# Interface mutations in a minibinder against a Nocardia alpha/beta hydrolase

The starting design was a 64-residue minibinder that laid two helices against an alpha/beta hydrolase from Nocardia cyriacigeorgica. All structures and binding outcomes were computational estimates, and none was measured.

Target sequence, possibly a single domain: MYFEEFDSPGALSLETAEALHDVAGRYSSTLVITANAHSVHAPLLPLCWEDLGITAGTTVTVTADSGHHPPDIEDRHALGDFVSRFRELTGPSAR

Starting design: SSEEKIEKIIKKIERILEIARDYIKKVLEEYENSDDEDEDEMMELIYEVIIKARRQIAKLLEEL

Predicted starting complex, target first:
């Protein structure tokens, strides 16, 4: 299991949730996002992104586990790609 | 128009169901391919997505 904790640059939207859904779909890893005491499996973000209540400055934790292409290595790549894309999509230059 | 509103809601429901179906399919495939046969965990994940999809569809229907 790998994880990363960071403050979100900004709020989520349906558009951002769909983009992150697509990133999660590239990997066999189980990606879970946690914020404000709610947890969401990344493929389900378009259905429930509002439950996370993410705005600028919200503490977000993302975990990656059980990836098998290959085991262990995929989880690190999935986590890195997801978090990088998350920050890109919610950051000041996401216009 | 009422017709355009209904069509838009139907397409949103279709997307919701597509996401739920794809997630359930992945969960079932992982259960079948794993030597760790945790059926209770599998059913909990499936139930959770069904509840989330139902909630979103209900919110859309309130717009009618």
């Amino acid at each position: 299991m790998y994880f990363e904790e960071f403050d979100s640059p900004g709020a989520l939207s349906l558009e951002t949730a769909e983009a992150l859904h697509d990133v999660a779909g590239r990997y066999s890893s189980t990606l879970v996002i946690t914020a404000n005491a709610h947890s969401v499996h990344a493929p389900l973000l378009p259905l429930c992104w509002e439950d996370l209540g993410i705005t600028a400055g919200t503490t977000v934790t993302v975990t990656a586990d059980s990836g098998h292409h290959p085991p262990d290595i995929e989880d690190r790549h999935a986590l890195g790609d997801f978090v990088s894309r998350f920050r890109e999509l919610t950051g000041p230059s996401a216009r | 128009s009422s017709e355009e509103k209904i069509e838009k809601i139907i397409k949103k429901i279709e997307r919701i169901l597509e996401i739920a179906r794809d997630y359930i399919k992945k969960v079932l495939e992982e259960y079948e391919n794993s030597d760790d046969e945790d059926e209770d965990e599998m059913m909990e994940l499936i139930y959770e997505v069904i509840i989330k999809a139902r909630r979103q569809i209900a919110k859309l229907l309130e717009e009618l």

On binder helix 1, Ile16, Ile19 and Tyr23 covered a largely nonpolar target surface formed by His41, Leu44, Pro46 and Leu47. On helix 2, Val49, Lys52 and Gln56 rested against target Leu44, Cys48 and Leu47, respectively. Binder Arg15, Arg55 and Lys59 formed salt bridges with target Glu18, Asp51 and Glu50. Each variant was built on and compared with the best design so far, called the baseline.

## 1. K52L/R55K/Q56R

The K52L/R55K/Q56R change was predicted to help binding. Binder Leu52 kept the contact with target Cys48 and added Leu47. Binder Arg56 exchanged a hydrogen bond to the Leu47 backbone for a salt bridge with target Glu50, while position 55 lost its bridge to target Asp51 in this model. Better nonpolar packing and the new charge pair may have outweighed the losses. All three mutations entered the baseline.

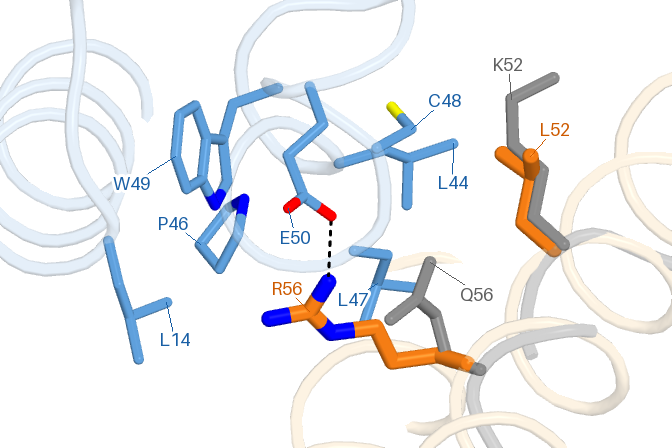
Q56R and K52L near target Leu47, Cys48 and Glu50, with old side chains gray, new ones orange and target residues blue. The close-ups each come from a single predicted structure, whose polar contacts are dashed; a bond that most other predictions lack is treated as absent in the text.

## 2. R56K

According to the model, R56K likely had little effect on binding. Lysine gave up arginine's packing against target Leu47 but preserved the Glu50 salt bridge, suggesting that either positive side chain could serve. The baseline kept Arg56.

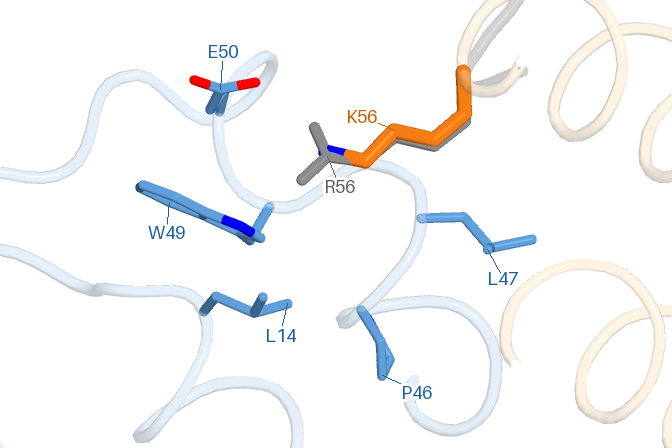
R56K beside target Leu47, Trp49 and Glu50.

## 3. I16E/L52Q/R56E

Under the I16E/L52Q/R56E variant, interaction with the target was predicted to be strongly disfavoured. All three replaced residues had touched target Leu47, and binder Arg56 had also paired with target Glu50. The variant could not be placed reliably, so its contacts were unknown. Polar groups facing a nonpolar patch and repulsion from Glu50 were plausible causes. The mutations were discarded.

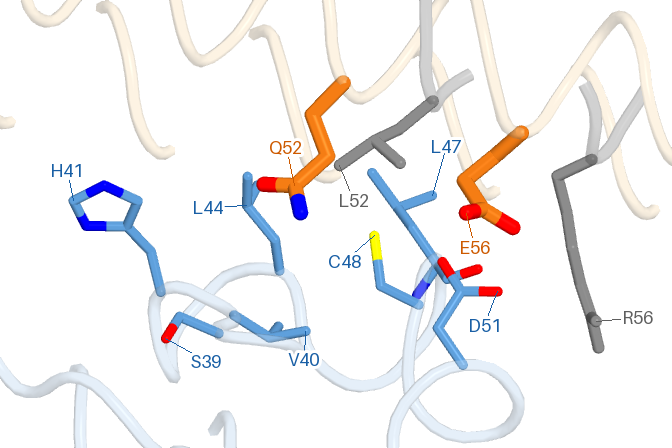
L52Q and R56E with target Leu44, Leu47, Cys48 and Asp51.

## 4. R56M

Modelling of R56M against the target placed it far below the baseline. Methionine still lay against target Leu47 but could not form arginine's salt bridge with Glu50. Lysine had been tolerated with the opposite trade, so positive charge appeared to matter more than packing at binder position 56. Arginine was retained.

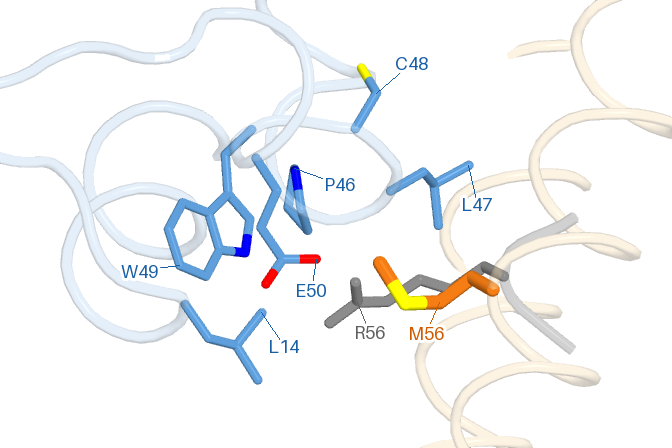
R56M near target Leu47 and Glu50.

## 5. Y23F

With Y23F, the binder was expected to bind more tightly. The ring stayed against target His41 and Leu44 and also reached Pro43. Removing the hydroxyl, which is costly to bury without a hydrogen-bond partner, may have let it settle onto this mostly nonpolar surface. Phe23 joined the baseline.

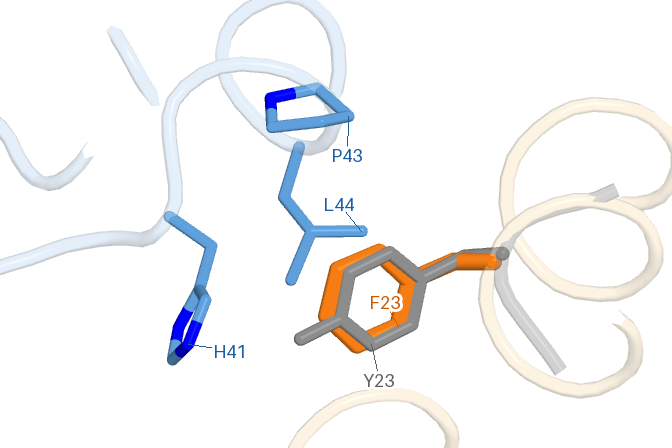
Y23F beside target His41, Pro43 and Leu44.

## 6. R15K/L52V/R56E

The R15K/L52V/R56E change was predicted to hurt binding severely. Binder Lys15 only grazed target Glu18, where arginine had formed a salt bridge, and the shorter Val52 kept target Leu47 but lost Cys48. Binder Glu56 rested on Leu47, and neither it nor Lys59 paired with target Glu50 any longer. A new hydrogen bond from binder Lys26 to the backbone of target Tyr27 did not compensate. Given the R56M result, charge reversal probably contributed, although it was not isolated. The baseline stood.

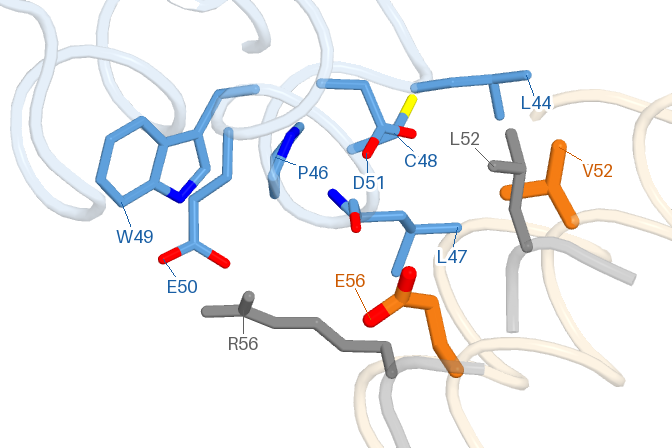
L52V and R56E near target Leu47, Cys48 and Glu50.

## 7. R15P

The model indicated that R15P likely diminished binding. The salt bridge with target Glu18 disappeared, and proline made no lasting contact in its place. Proline also lacks a backbone amide hydrogen and may have strained binder helix 1. The baseline kept Arg15.

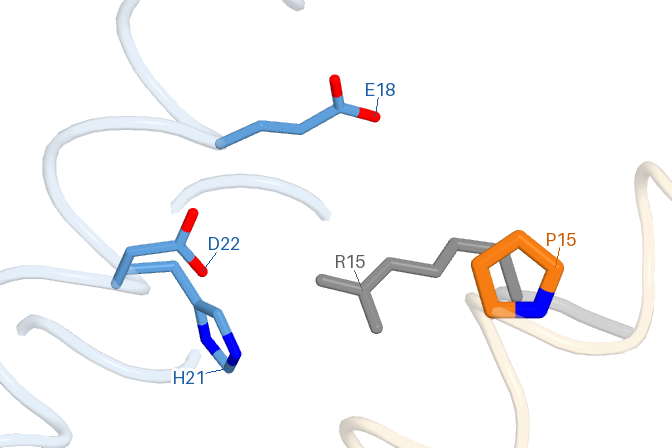
R15P with target Glu18, His21 and Asp22.

## 8. L45W/A53R/K55Y

Under L45W/A53R/K55Y, the computed interaction was heavily disfavoured. In the baseline, binder Leu45 and Ala53 had lightly brushed target His41 and Leu47, and Lys55 was by then paired with target Asp51. No dependable binding arrangement emerged for the variant. Crowding by larger side chains or loss of the charge pair could have been responsible. None of the mutations was kept.

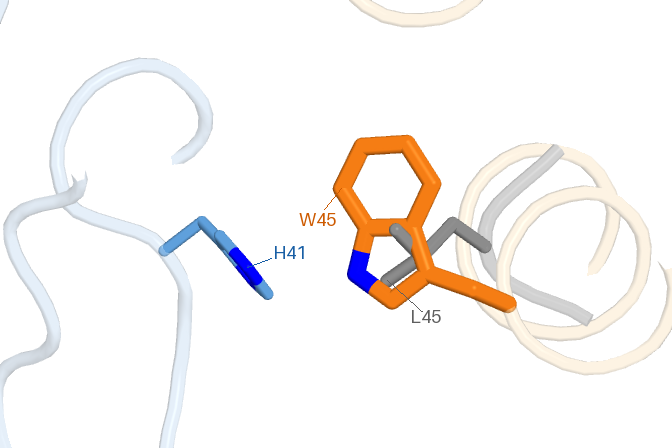
L45W near target His41, with the variant superimposed on the earlier design's pose.

## 9. A53S/K59R

Modelling placed A53S/K59R about level with the baseline. Binder Ser53, like alanine, made only marginal contact with target Leu47. Binder Arg59 kept the bridge to target Glu50 and added one to Asp51, without evident benefit, perhaps because water competes for surface charges. Neither mutation was adopted.

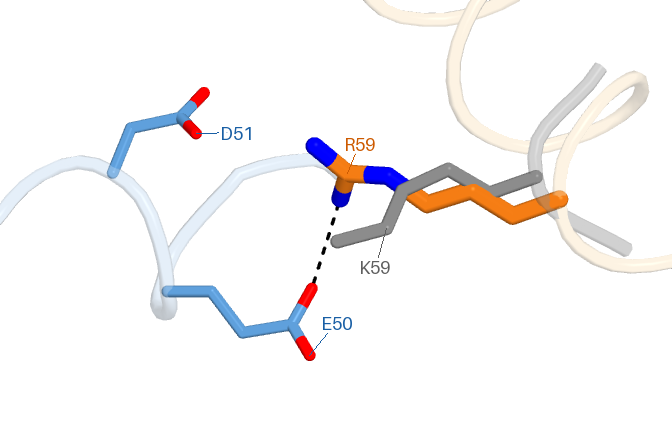
K59R beside target Glu50 and Asp51.

## 10. I16S/M43L

With I16S/M43L, tighter binding was expected. Binder Ser16 scarcely reached target Leu47, against which isoleucine had packed, and position 43 had no persistent target contact before or after. Binder Arg56 also lost its bridge to target Glu50, suggesting that its charge could be useful without a fixed pairing. The contacts did not explain the gain, and neither mutation could be credited alone. Both were carried forward.

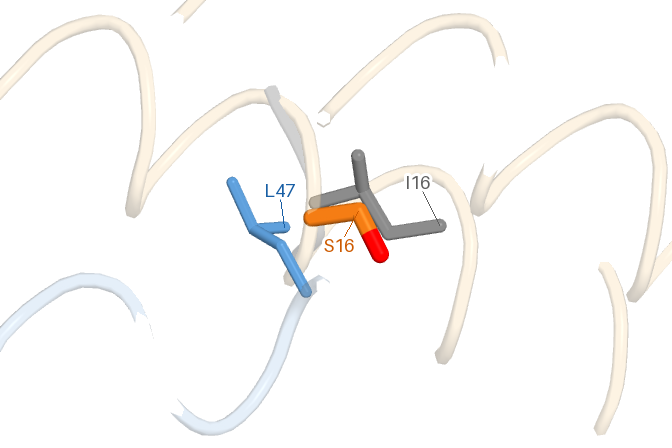
I16S next to target Leu47.

## 11. K26R

The K26R change was predicted to be roughly neutral for binding. Lysine had skimmed the target loop of Tyr27, Ser28 and Ser29, whereas arginine hydrogen-bonded to its backbone and lay against Ser28. Binder Leu45 also settled against target His41. The cost of ordering a long side chain against a loop may have offset these gains. The baseline kept Lys26.

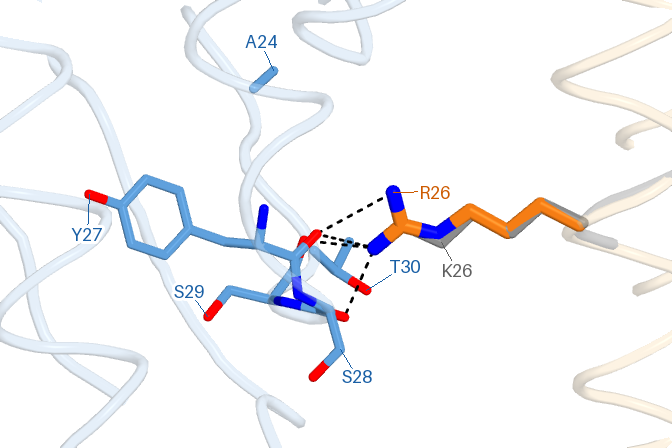
K26R beside target Tyr27, Ser28 and Ser29.

## 12. K26R/E48M/V49A

By the model's estimate, K26R/E48M/V49A likely left binding much the same. Binder Arg26 again bonded to the target loop backbone, and position 48 stayed off the interface. Binder Ala49 preserved valine's contact with target Leu44, which binder Leu52 now also reached, possibly making up for the smaller side chain. The baseline was unchanged.

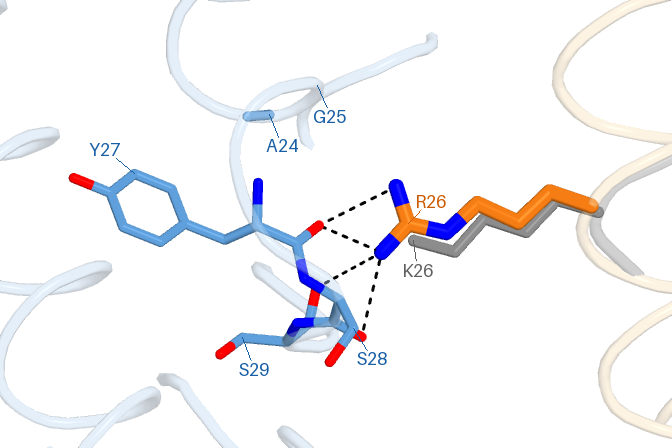
K26R with target Ala24, Gly25, Tyr27, Ser28 and Ser29.

## 13. L45M

Under the L45M variant, interaction with the target was predicted to be essentially unaffected. Methionine, like leucine, hardly met target His41. Elsewhere, binder Leu52 gained contact with target Leu44 while binder Phe23 lost target Pro43, shifts that may have cancelled. The mutation was not kept.

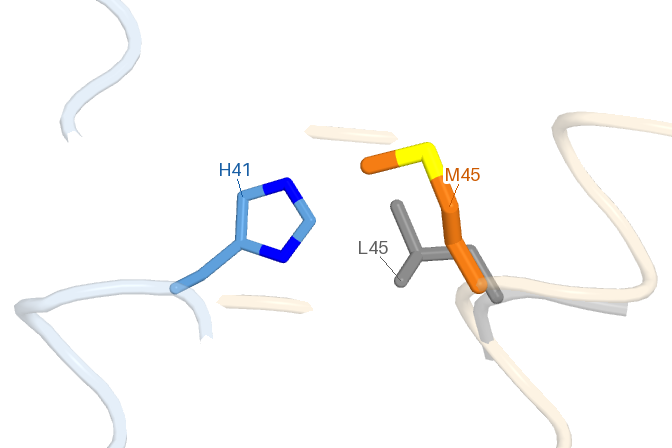
L45M next to target His41.

## 14. L28I/D35K/E48M

The computed comparison put L28I/D35K/E48M roughly on a par with the baseline. These binder positions, in helix 1, the connecting loop and helix 2, made no sustained target contact in either design, consistent with the neutral result. The variant was set aside.

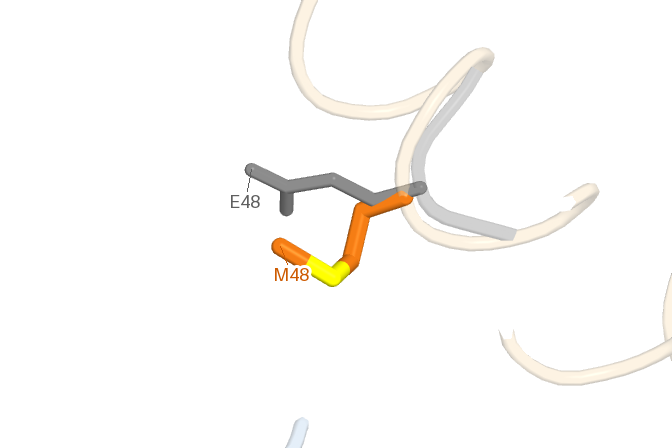
E48M, with no target residue near enough to be drawn.

## 15. S2M/D35K/V49A

With S2M/D35K/V49A, the binder was expected to bind about as tightly. Its positions 2 and 35 remained outside the interface. As in variant 12, binder Ala49 held on to target Leu44 and was joined by Leu52, again suggesting that valine's bulk was dispensable. The baseline was retained.

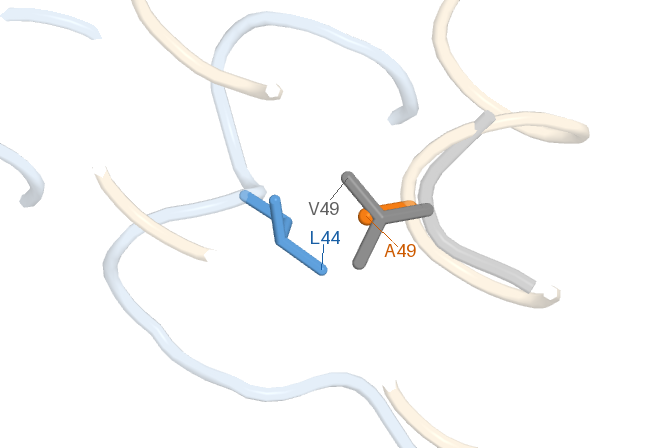
V49A beside target Leu44.

## 16. I19V/D35K

The I19V/D35K change was computed to be close to neutral for binding. Although one carbon smaller than isoleucine, binder Val19 touched the same target residues, His21, Leu44, Pro46 and Leu47. Binder Lys35 did not engage the target, and closer contact between binder Leu45 and target His41 brought no evident advantage. Neither mutation was adopted.

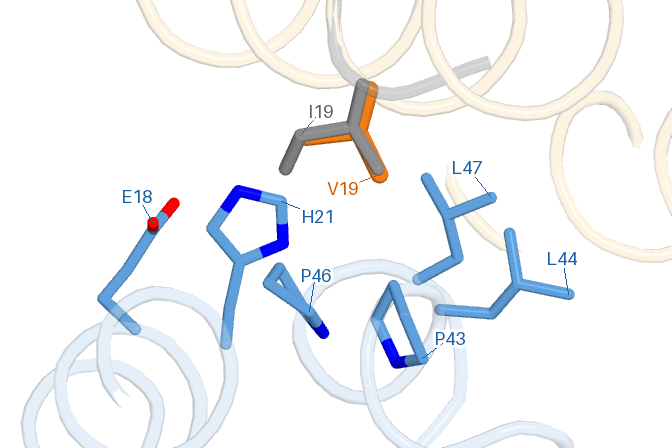
I19V among target His21, Leu44, Pro46 and Leu47.

## Final design and target preferences

The best design was variant 10, which carried I16S/Y23F/M43L/K52L/R55K/Q56R relative to the start. Its interface was modelled with confidence, and its predicted binding was far better than that of the starting design.

Final sequence: SSEEKIEKIIKKIERSLEIARDFIKKVLEEYENSDDEDEDEMLELIYEVIILARKRIAKLLEEL

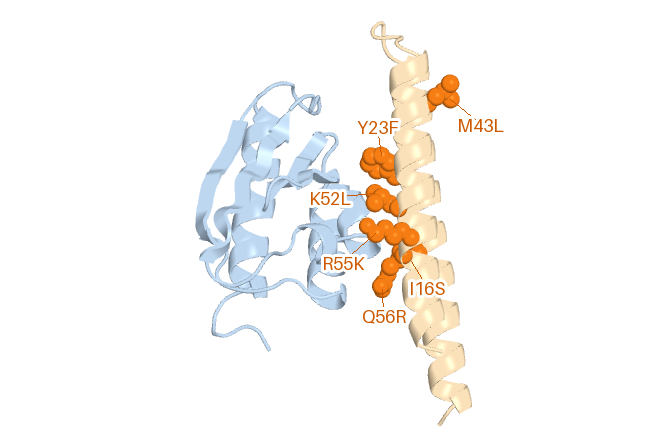
The final complex, with the target pale blue, the binder pale orange and side chains that differ from the start as orange spheres.

The predictions favoured a nonpolar centre over target Pro43, Leu44, Pro46, Leu47 and Cys48. On the binder, this meant isoleucine or valine at 19, phenylalanine rather than tyrosine at 23, and valine or alanine at 49. Leucine at 52 completed the patch, although it, Ser16 and Leu43 were supported only in combinations.

Around this centre, the predictions favoured positive side chains: binder Arg15 facing target Glu18, and binder Lys55 and Lys59 facing the target's acidic Glu50 and Asp51. Binder position 56 fared best with arginine or lysine, even though the final Arg56 lay against target Leu47 and Trp49 without a salt bridge. Extra bonds to the target loop and most mutations away from the interface offered no predicted gain. The changes to avoid were loss of positive charge at 56, proline at 15, acidic or polar residues placed together at 16, 52 and 56, and bulky residues placed together at 45, 53 and 55.